# Editing a minibinder against a Lokiarchaeota OB domain protein

The starting design is a 63-residue minibinder with three strands, an aspartate-rich loop and a helix. Its target is a transport-associated OB type 1 domain-containing protein from a Candidatus Lokiarchaeota archaeon. All structures and binding effects here are model predictions, so experiments might show something different.

Target sequence: MTDIDINYKIWLEKDGENILGKGGAELLQLIDETNDLGKASQKMNCSYKYAWNILRKIKKRYENPVITRRGGKDGGGQTKLSPFGRRLLRIYNRFQDFIQNFLKDPEMWESYGLKVGEKNVLIGTINKIEKDDQVCKLKIDISRDQLLKSIITTESVNDLKLKENKNVLIIIKATEIQLKKISS

Starting design: MLDIRLTIYEEDGNLYFIFIAKEDGSDDPVVVVLVGDDDDDDDDDFDFDAVAIGLIPLLLRRR

Here is the predicted structure of the unmutated complex.
Amino acid sequence: MTDIDINYKIWLEKDGENILGKGGAELLQLIDETNDLGKASQKMNCSYKYAWNILRKIKKRYENPVITRRGGKDGGGQTKLSPFGRRLLRIYNRFQDFIQNFLKDPEMWESYGLKVGEKNVLIGTINKIEKDDQVCKLKIDISRDQLLKSIITTESVNDLKLKENKNVLIIIKATEIQLKKISS
Amino acid sequence: MLDIRLTIYEEDGNLYFIFIAKEDGSDDPVVVVLVGDDDDDDDDDFDFDAVAIGLIPLLLRRR
């Protein structure tokens, strides 16, 4: 399969404001290549004013993505990525590349589905919900009589010297716990 | 259409990235919290396995 069948869009946000989408990332990339906002806007087939407004919105909503030097008497000031702008572009590109490659290869994400198809299901009681605009932190009580399954390599079992009845630490990142309603 | 947002969150000098993927009409978004890299670390090793694992249920429902 050579085409992505799933439509998607990616953007970076700060405090609920869109700061970098596909067009903004393209602009930052072209600024990095040319060190010139005018040339970057020409390559994007957009006006200089439009390109400047993209940069202005990023600056207003977060931080200045560029460093601008004024032209002398010969004109032609320079616009180049600031360290923040370069980091922002790198983050966007890393996620874009991952998502594109992941969605492009159905065998890859179907293989992940088979790998994680062995699931642990635990019943818990929500003790506390701490809300934020973007995320919630949940504390969940789980009874001690529930069993977990772990699938690890034989090498890991040997390296950790695991045996039946040995005590172990079970470490789960909070962000990897999926919650589902119990059907009525 | 899959809307993918990456929200930047700063706390205690650390950057965290909140990956949120939602399909139109779904009440069940995938949310993953990622720690950002320091300036010292050239390898931006976001936990893409966590992102992949979170996305799989959404992708399988579309089949």
């Amino acid at each position: 399969m050579t085409d992505i069948d799933i439509n998607y869009k990616i953007w970076l946000e700060k405090d609920g404001e869109n700061i970098l989408g596909k067009g903004g990332a393209e602009l930052l990339q072209l600024i990095d290549e040319t060190n010139d906002l005018g040339k970057a806007s020409q390559k994007m087939n957009c006006s200089y004013k439009y390109a400047w407004n993209i940069l202005r919105k990023i600056k207003k909503r977060y931080e200045n993505p560029v460093i601008t030097r004024r032209g002398g008497k010969d004109g032609g000031g320079q616009t180049k990525l600031s360290p923040f702008g370069r980091r922002l572009l790198r983050i966007y590109n890393r996620f874009q590349d991952f998502i594109q490659n992941f969605l492009k290869d159905p065998e890859m994400w179907e293989s992940y589905g088979l790998k994680v198809g062995e699931k642990n299901v635990l019943i818990g009681t929500i003790n506390k919900i701490e809300k934020d605009d973007q995320v919630c932190k949940l504390k969940i009580d789980i009874s001690r009589d529930q069993l977990l399954k772990s699938i690890i390599t034989t090498e890991s079992v040997n390296d950790l010297k695991l045996k039946e009845n040995k005590n172990v630490l079970i470490i789960i990142k909070a962000t990897e716990i999926q919650l589902k309603k119990i059907s009525s | 259409m899959l809307d993918i947002r990456l929200t930047i969150y700063e706390e205690d000098g650390n950057l965290y990235f909140i990956f949120i993927a939602k399909e139109d009409g779904s009440d069940d978004p995938v949310v993953v919290v990622l720690v950002g890299d320091d300036d010292d670390d050239d390898d931006d090793d976001f936990d893409f396995d966590a992102v992949a694992i979170g996305l799989i249920p959404l992708l399988l429902r579309r089949r």

The binder's first strand pairs with a target strand through backbone hydrogen bonds to N7, K9, W11 and E13. Binder F17, F19, L34 and F46 gather around target I91, F95 and I99. The binder's helix lies along a largely aromatic surface that includes target F98, F102, W109 and Y112. All edits are to the binder, and each mutant is made from, and compared with, the best design so far.

## 1. Positions 41 and 42

In this binder, D to P at position 41 with D to N at position 42 boosts predicted binding. Neither loop aspartate has a steady contact with the target. P41 now packs against target R87 and forms a backbone hydrogen bond to R90, while N42 only grazes R90. Proline restricts the backbone and may settle the loop against these arginines, although its contribution cannot be separated from that of N42. Both edits are carried forward.

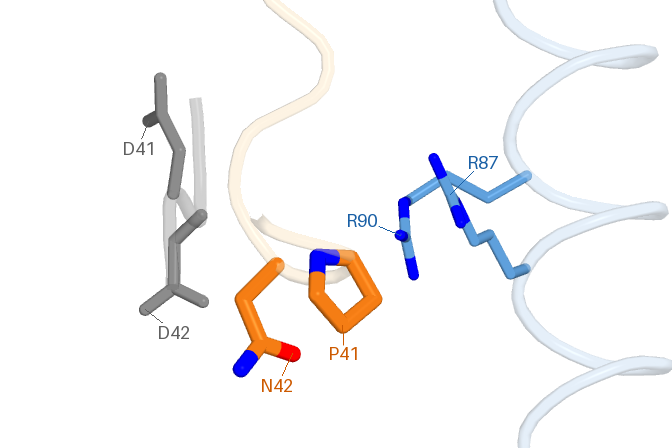
D to P at 41 and D to N at 42 beside target R87 and R90, with the old binder overlaid on the new pose, old side chains in gray, new ones in orange and target residues in blue. Dashes in these pictures mark polar contacts in a single prediction; the text counts only contacts that most of the models share.

## 2. Position 48

Following F to W at position 48, the binder is expected to hold the target about as tightly as the best design so far. Both rings pack against target R94, F95 and F98, and elsewhere binder T7 gains a hydrogen bond to target E13. This helix site seems to accept a larger aromatic group without rewarding it. F48 stays.

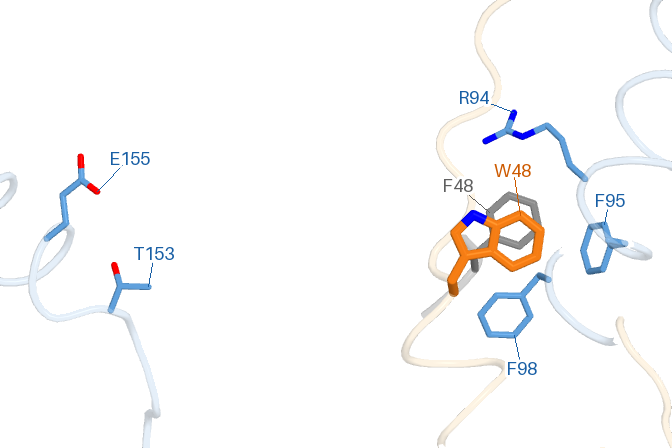
F to W at 48, with target R94, F95 and F98.

## 3. Positions 19 and 46

With the best design so far as the baseline, F to E at position 19 with F to K at position 46 sharply lowers predicted affinity. F19, on the second strand, packs against target F95 and I99, and F46, in the loop, against I91 and F95. The mutant cannot be placed on the target with confidence. Putting charges against this nonpolar patch is probably costly, though either edit could be responsible.

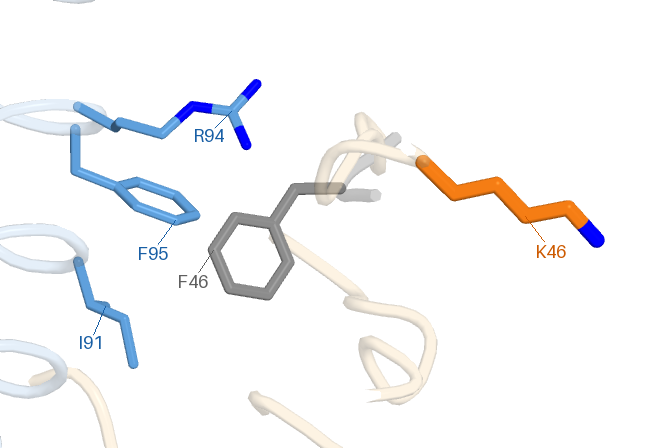
F to K at 46, overlaid on the earlier design's pose, with target I91, R94 and F95.

## 4. Position 48

The mutant with F to L at position 48 is impaired in its modelled binding. Leucine still touches target R94 and F98 but loses F95. Other contacts shift too: binder I4 trades target I99 for F95, binder I8 leaves K14, and P41 leaves R87. Since tryptophan is tolerated, the site appears to need the reach and flat face of a ring, which leucine lacks.

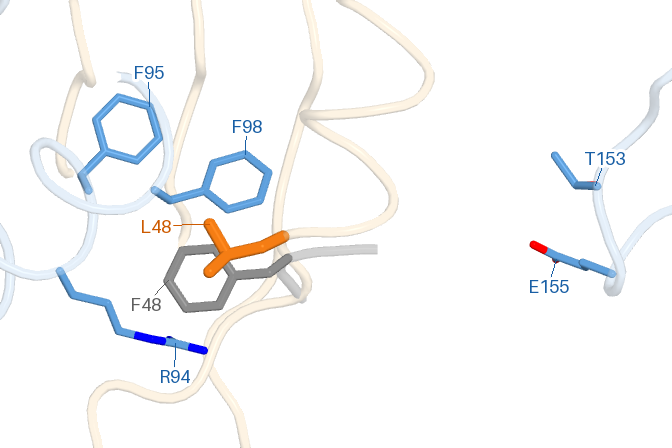
F to L at 48, with target R94, F95 and F98.

## 5. Positions 41 and 56

The mutant combining P to K at position 41 with I to W at position 56 is classed as affinity-reducing in the prediction. Lysine keeps neither of proline's contacts with target R87 and R90, and brings a positive charge near both. Binder D43 takes over from D44 in bonding to the nearby arginines. In the helix, I56 packs against target F102, Y112 and G113, whereas the bulkier W56 meets W109, G113 and V116. Either the altered loop or the shifted helix packing could explain the loss.

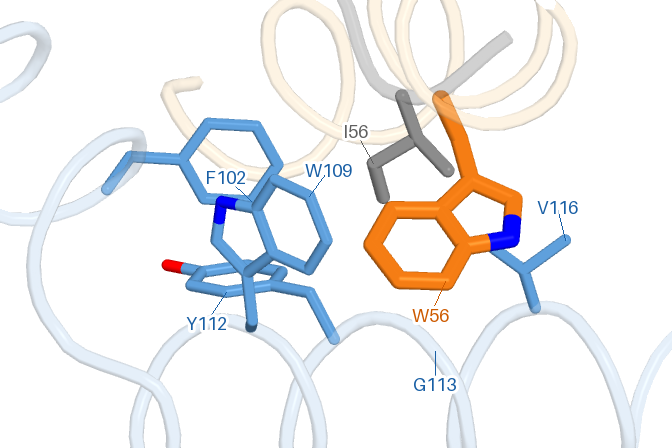
I to W at 56, with target F102, W109, Y112, G113 and V116.

## 6. Positions 3 and 56

Here, D to L at position 3 with I to S at position 56 greatly reduces predicted binding. Binder D3 forms a salt bridge with target K9 and rests against W11, while I56 covers F102, Y112 and G113. Leucine cannot make the salt bridge, and serine is small and polar for an aromatic surface. No reliable binding pose emerges, and the two effects cannot be told apart.

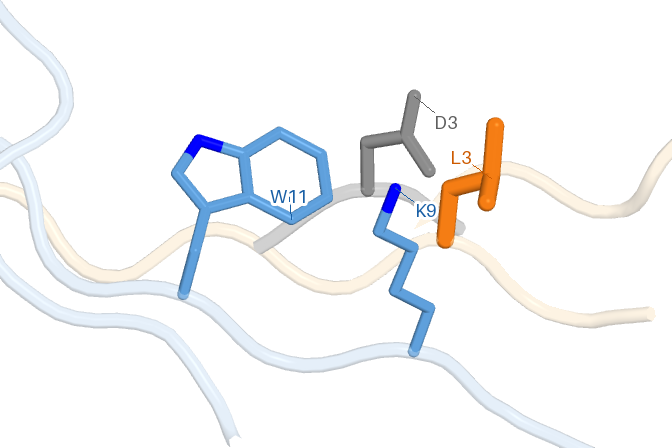
D to L at 3, with target K9 and W11.

## 7. Position 7

After T to P at position 7, the binder is predicted to grip the target more tightly. Threonine only brushes target E13, whereas proline packs against it. Next door, binder I8 exchanges target K14 for L12. Proline often disrupts strands because it has no backbone NH, but here the pairing hydrogen bonds come from its neighbours, L6 and I8. Its ring may therefore add contact and rigidity at little cost. P7 is carried forward.

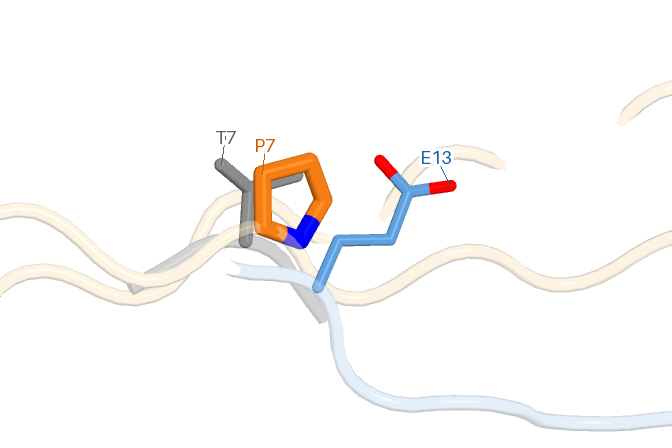
T to P at 7, with target E13.

## 8. Positions 49 and 55

Relative to the best design so far, D to T at position 49 with L to A at position 55 lowers computed affinity by a wide margin. In the binder's helix, D49 hydrogen-bonds to target Y112 and L55 packs against F102. The mutant's placement is uncertain. Threonine may be unable to keep the hydrogen bond, and alanine probably leaves a gap beside F102, but neither is tested alone.

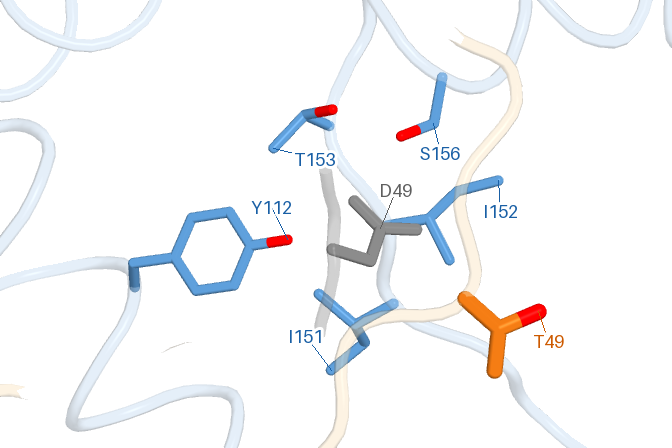
D to T at 49, overlaid on the earlier design's pose, with target Y112, I151, I152, T153 and S156.

## 9. Positions 48 and 55

In predicted binding, the mutant with F to Y at position 48 and L to Q at position 55 is severely impaired. It has no dependable pose. Tyrosine adds a hydroxyl to the ring that lies against target R94, F95 and F98, and glutamine puts a polar amide where leucine meets F102. Both mutants that replace L55 fare very poorly, which suggests that it matters, although each carries a second edit.

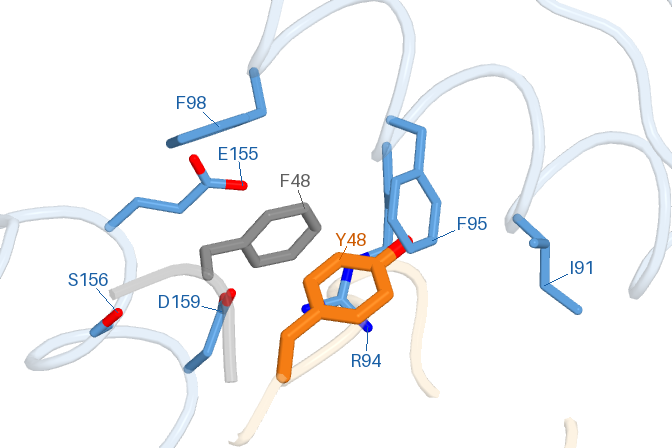
F to Y at 48, overlaid on the earlier design's pose, with nearby target residues including R94, F95 and F98.

## 10. Positions 53 and 63

The mutant pairing I to R at position 53 with R to Q at position 63 is predicted to be affinity-enhancing. Binder I53 lightly touches target Y112 and V116, and R53 just reaches V116. At the binder's end, R63 packs against target W109 and E110 and forms a salt bridge with E110, whereas Q63 only skims target I4 and W109. The contacts do not explain the gain, though a polar residue may suit the edge of the interface at 53. Both edits are carried forward.

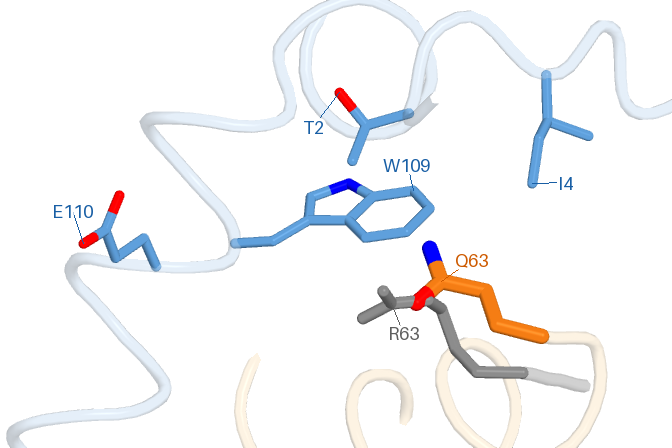
R to Q at 63, with target T2, I4, W109 and E110.

## 11. Position 56

In this binder, I to L at position 56 strongly reduces predicted binding. Isoleucine packs against target F102 and Y112, but leucine leaves both for W109. Elsewhere, binder L2 gains target I6 and P41 loses R87. The two side chains have the same size and differ in where they branch, so shape appears to matter here beyond hydrophobicity. That reading also fits the mutants carrying tryptophan and serine at this position.

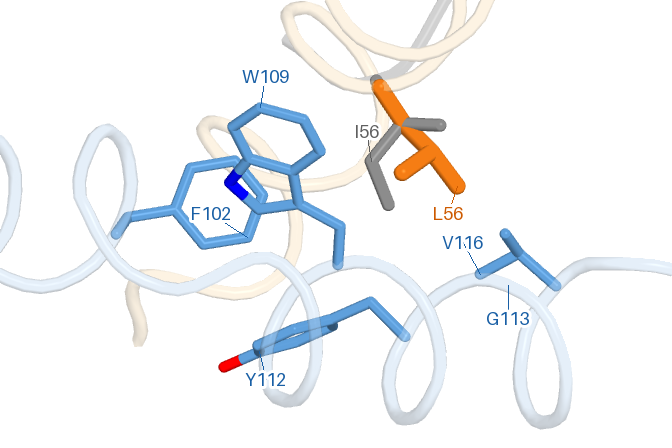
I to L at 56, with target F102, W109, Y112, G113 and V116.

## 12. Position 31

Following V to T at position 31, the binder is expected to hold the target less tightly. Neither residue, on the third strand, makes steady contact with the target, so the interface offers no explanation. Swapping a methyl for a hydroxyl may disturb the binder's own packing.

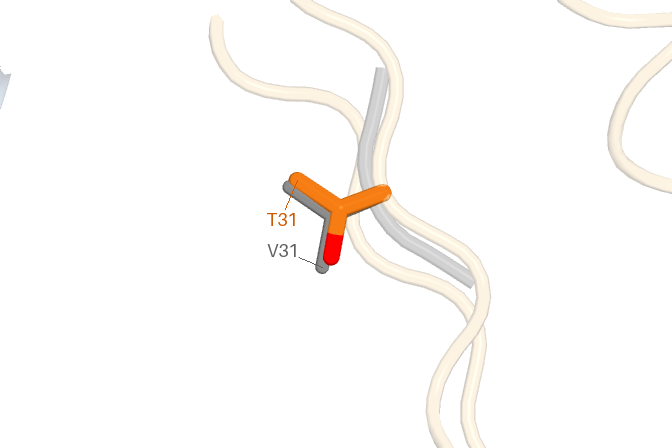
V to T at 31, with no target residue close enough to be drawn.

## 13. Positions 37 and 46

Against the best design so far, D to L at position 37 with F to I at position 46 lowers modelled affinity. Binder D37 only grazes target R87, and L37 packs against I91 instead. F46 spans target I91, R94 and F95, but I46 gives up I91. Binder L2 and L6 gain contacts along the target strand, while P41 loses target R87 and A52 loses Y112. The new nonpolar contacts apparently do not make up for what is lost.

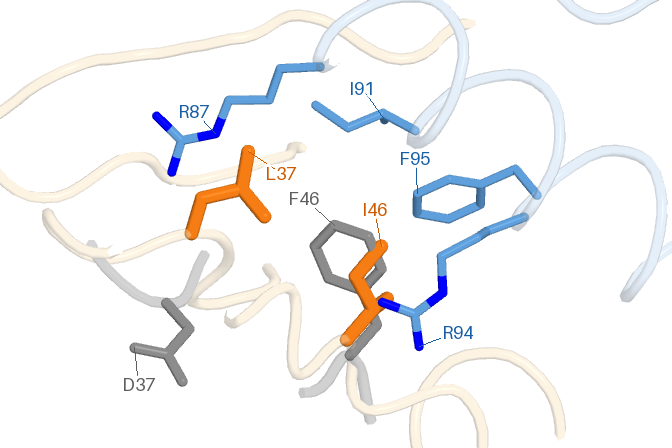
F to I at 46 and D to L at 37, with target R87, I91, R94 and F95.

## 14. Positions 36 and 46

Binding is predicted to be impaired in the mutant with G to D at position 36 and F to I at position 46. Like glycine, D36 has only a faint contact with target R87. I46 keeps F95 but loses I91 and R94. Binder P41 and D44 both let go of R87, and D44 swaps its backbone hydrogen bond to R94 for a salt bridge. Both I46 mutants lose reach across the patch, suggesting that the ring fits better, although removing a flexible glycine could also strain the loop.

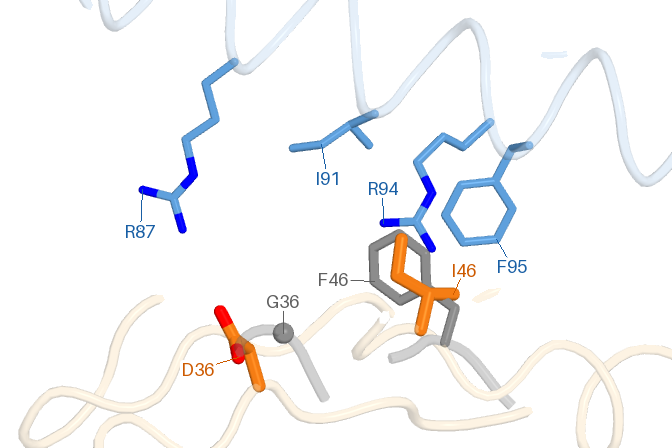
F to I at 46 and G to D at 36, with target R87, I91, R94 and F95.

## 15. Positions 31 and 37

The mutant with V to T at position 31 and D to L at position 37 is computed to be affinity-reducing. Position 31 remains away from the target, and L37 gives up aspartate's light touch on target R87 without finding another partner. Binder I56 gains target V116. Since T31 is unfavourable by itself, this result says little about L37.

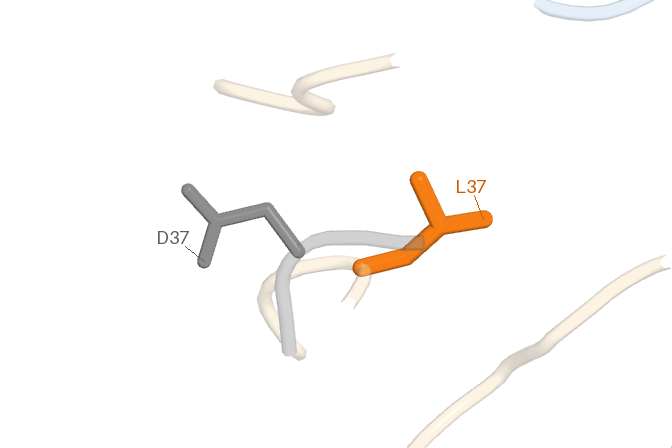
D to L at 37, with no target residue near enough to show.

## 16. Positions 10 and 46

Here, E to G at position 10 with F to M at position 46 cuts predicted binding steeply. Binder E10 hydrogen-bonds to target Y62, and F46 covers I91, R94 and F95. The mutant's position on the target is left in doubt. Glycine removes the hydrogen-bonding side chain and may loosen the first strand, while methionine replaces a rigid ring with a flexible chain. Either could contribute.

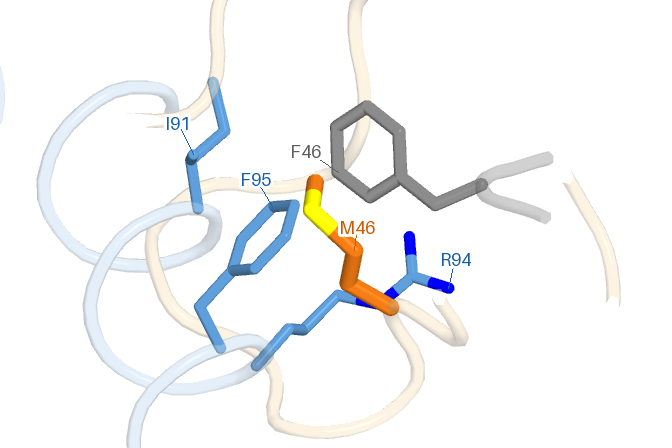
F to M at 46, overlaid on the earlier design's pose, with target I91, R94 and F95.

## 17. Positions 12 and 37

After D to N at position 12 and D to L at position 37, the binder is predicted to bind less tightly. Loop position 12 has no lasting target contact before or after, and L37 again loses the slight contact with target R87. Binder L6 gains target I10 and R53 gains Y112, so the contacts hardly account for the decline. Leaving a leucine without a target partner, or removing negative charge near R87, may play a part.

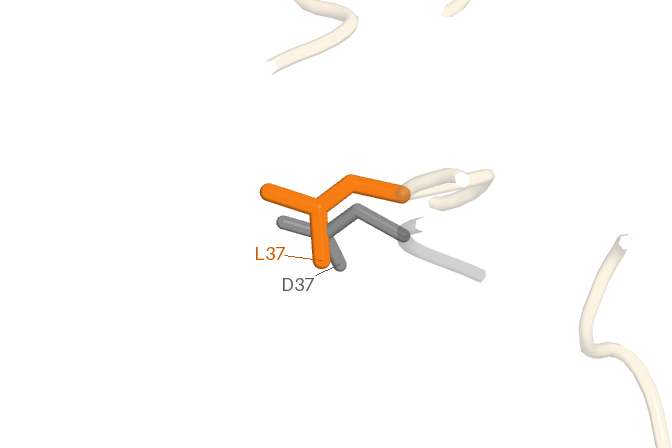
D to L at 37, with no target residue within drawing range.

## 18. Positions 3 and 37

With the best design so far as the baseline, D to I at position 3 with D to L at position 37 greatly lowers predicted affinity. Binder D3 rests against target W11, and D37 grazes R87. No trustworthy pose is found for the mutant. The other L37 mutants lose less ground, and the L3 mutant also fares very poorly. This points toward a preference for aspartate at 3, although that position is never edited alone.

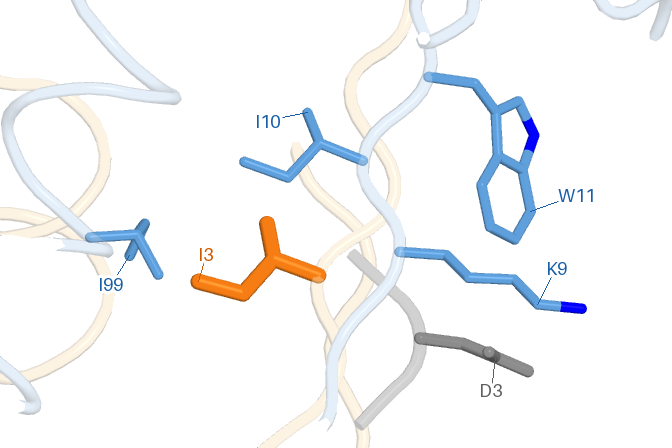
D to I at 3, overlaid on the earlier design's pose, with target K9, I10, W11 and I99.

## The resulting design and what the target favours

The best design overall is mutant 10, which carries P7, P41, N42, R53 and Q63. Its modelled interface is confident, and its predicted binding is far better than that of the starting design.

Final design: MLDIRLPIYEEDGNLYFIFIAKEDGSDDPVVVVLVGDDDDPNDDDFDFDAVARGLIPLLLRRQ

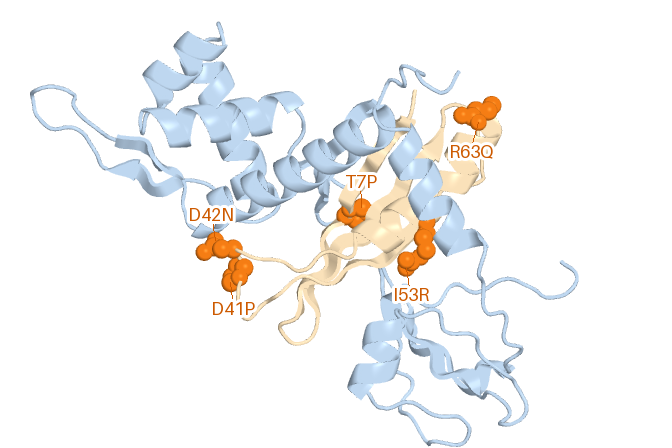
The whole final complex, with the target in pale blue, the binder in pale orange and the side chains that differ from the start as orange spheres.

The predictions favour a binder whose first strand pairs with the target from N7 to E13, with nonpolar side chains at binder positions 4 and 6 and proline at 7. Binder D3, beside target W11, and E10, bonded to Y62, seem worth keeping. In the loop, they favour P41 with N42, next to target R87 and R90.

The target's nonpolar surface from I91 to Y112 appears to want closely fitted side chains. The predictions favour phenylalanine at binder positions 19 and 46, phenylalanine or tryptophan at 48, leucine at 55 and isoleucine at 56. The evidence is most direct at 48 and 56, which are edited singly. At the margin, the polar pair R53 and Q63 is preferred even at the cost of a salt bridge.

The predictions argue against charged or polar groups on this nonpolar surface, against leucine at 48 or 56, and against threonine at 31, even though it lies outside the interface. Replacing the aspartates at 3 and 37 with nonpolar residues is unfavourable in every combination tried.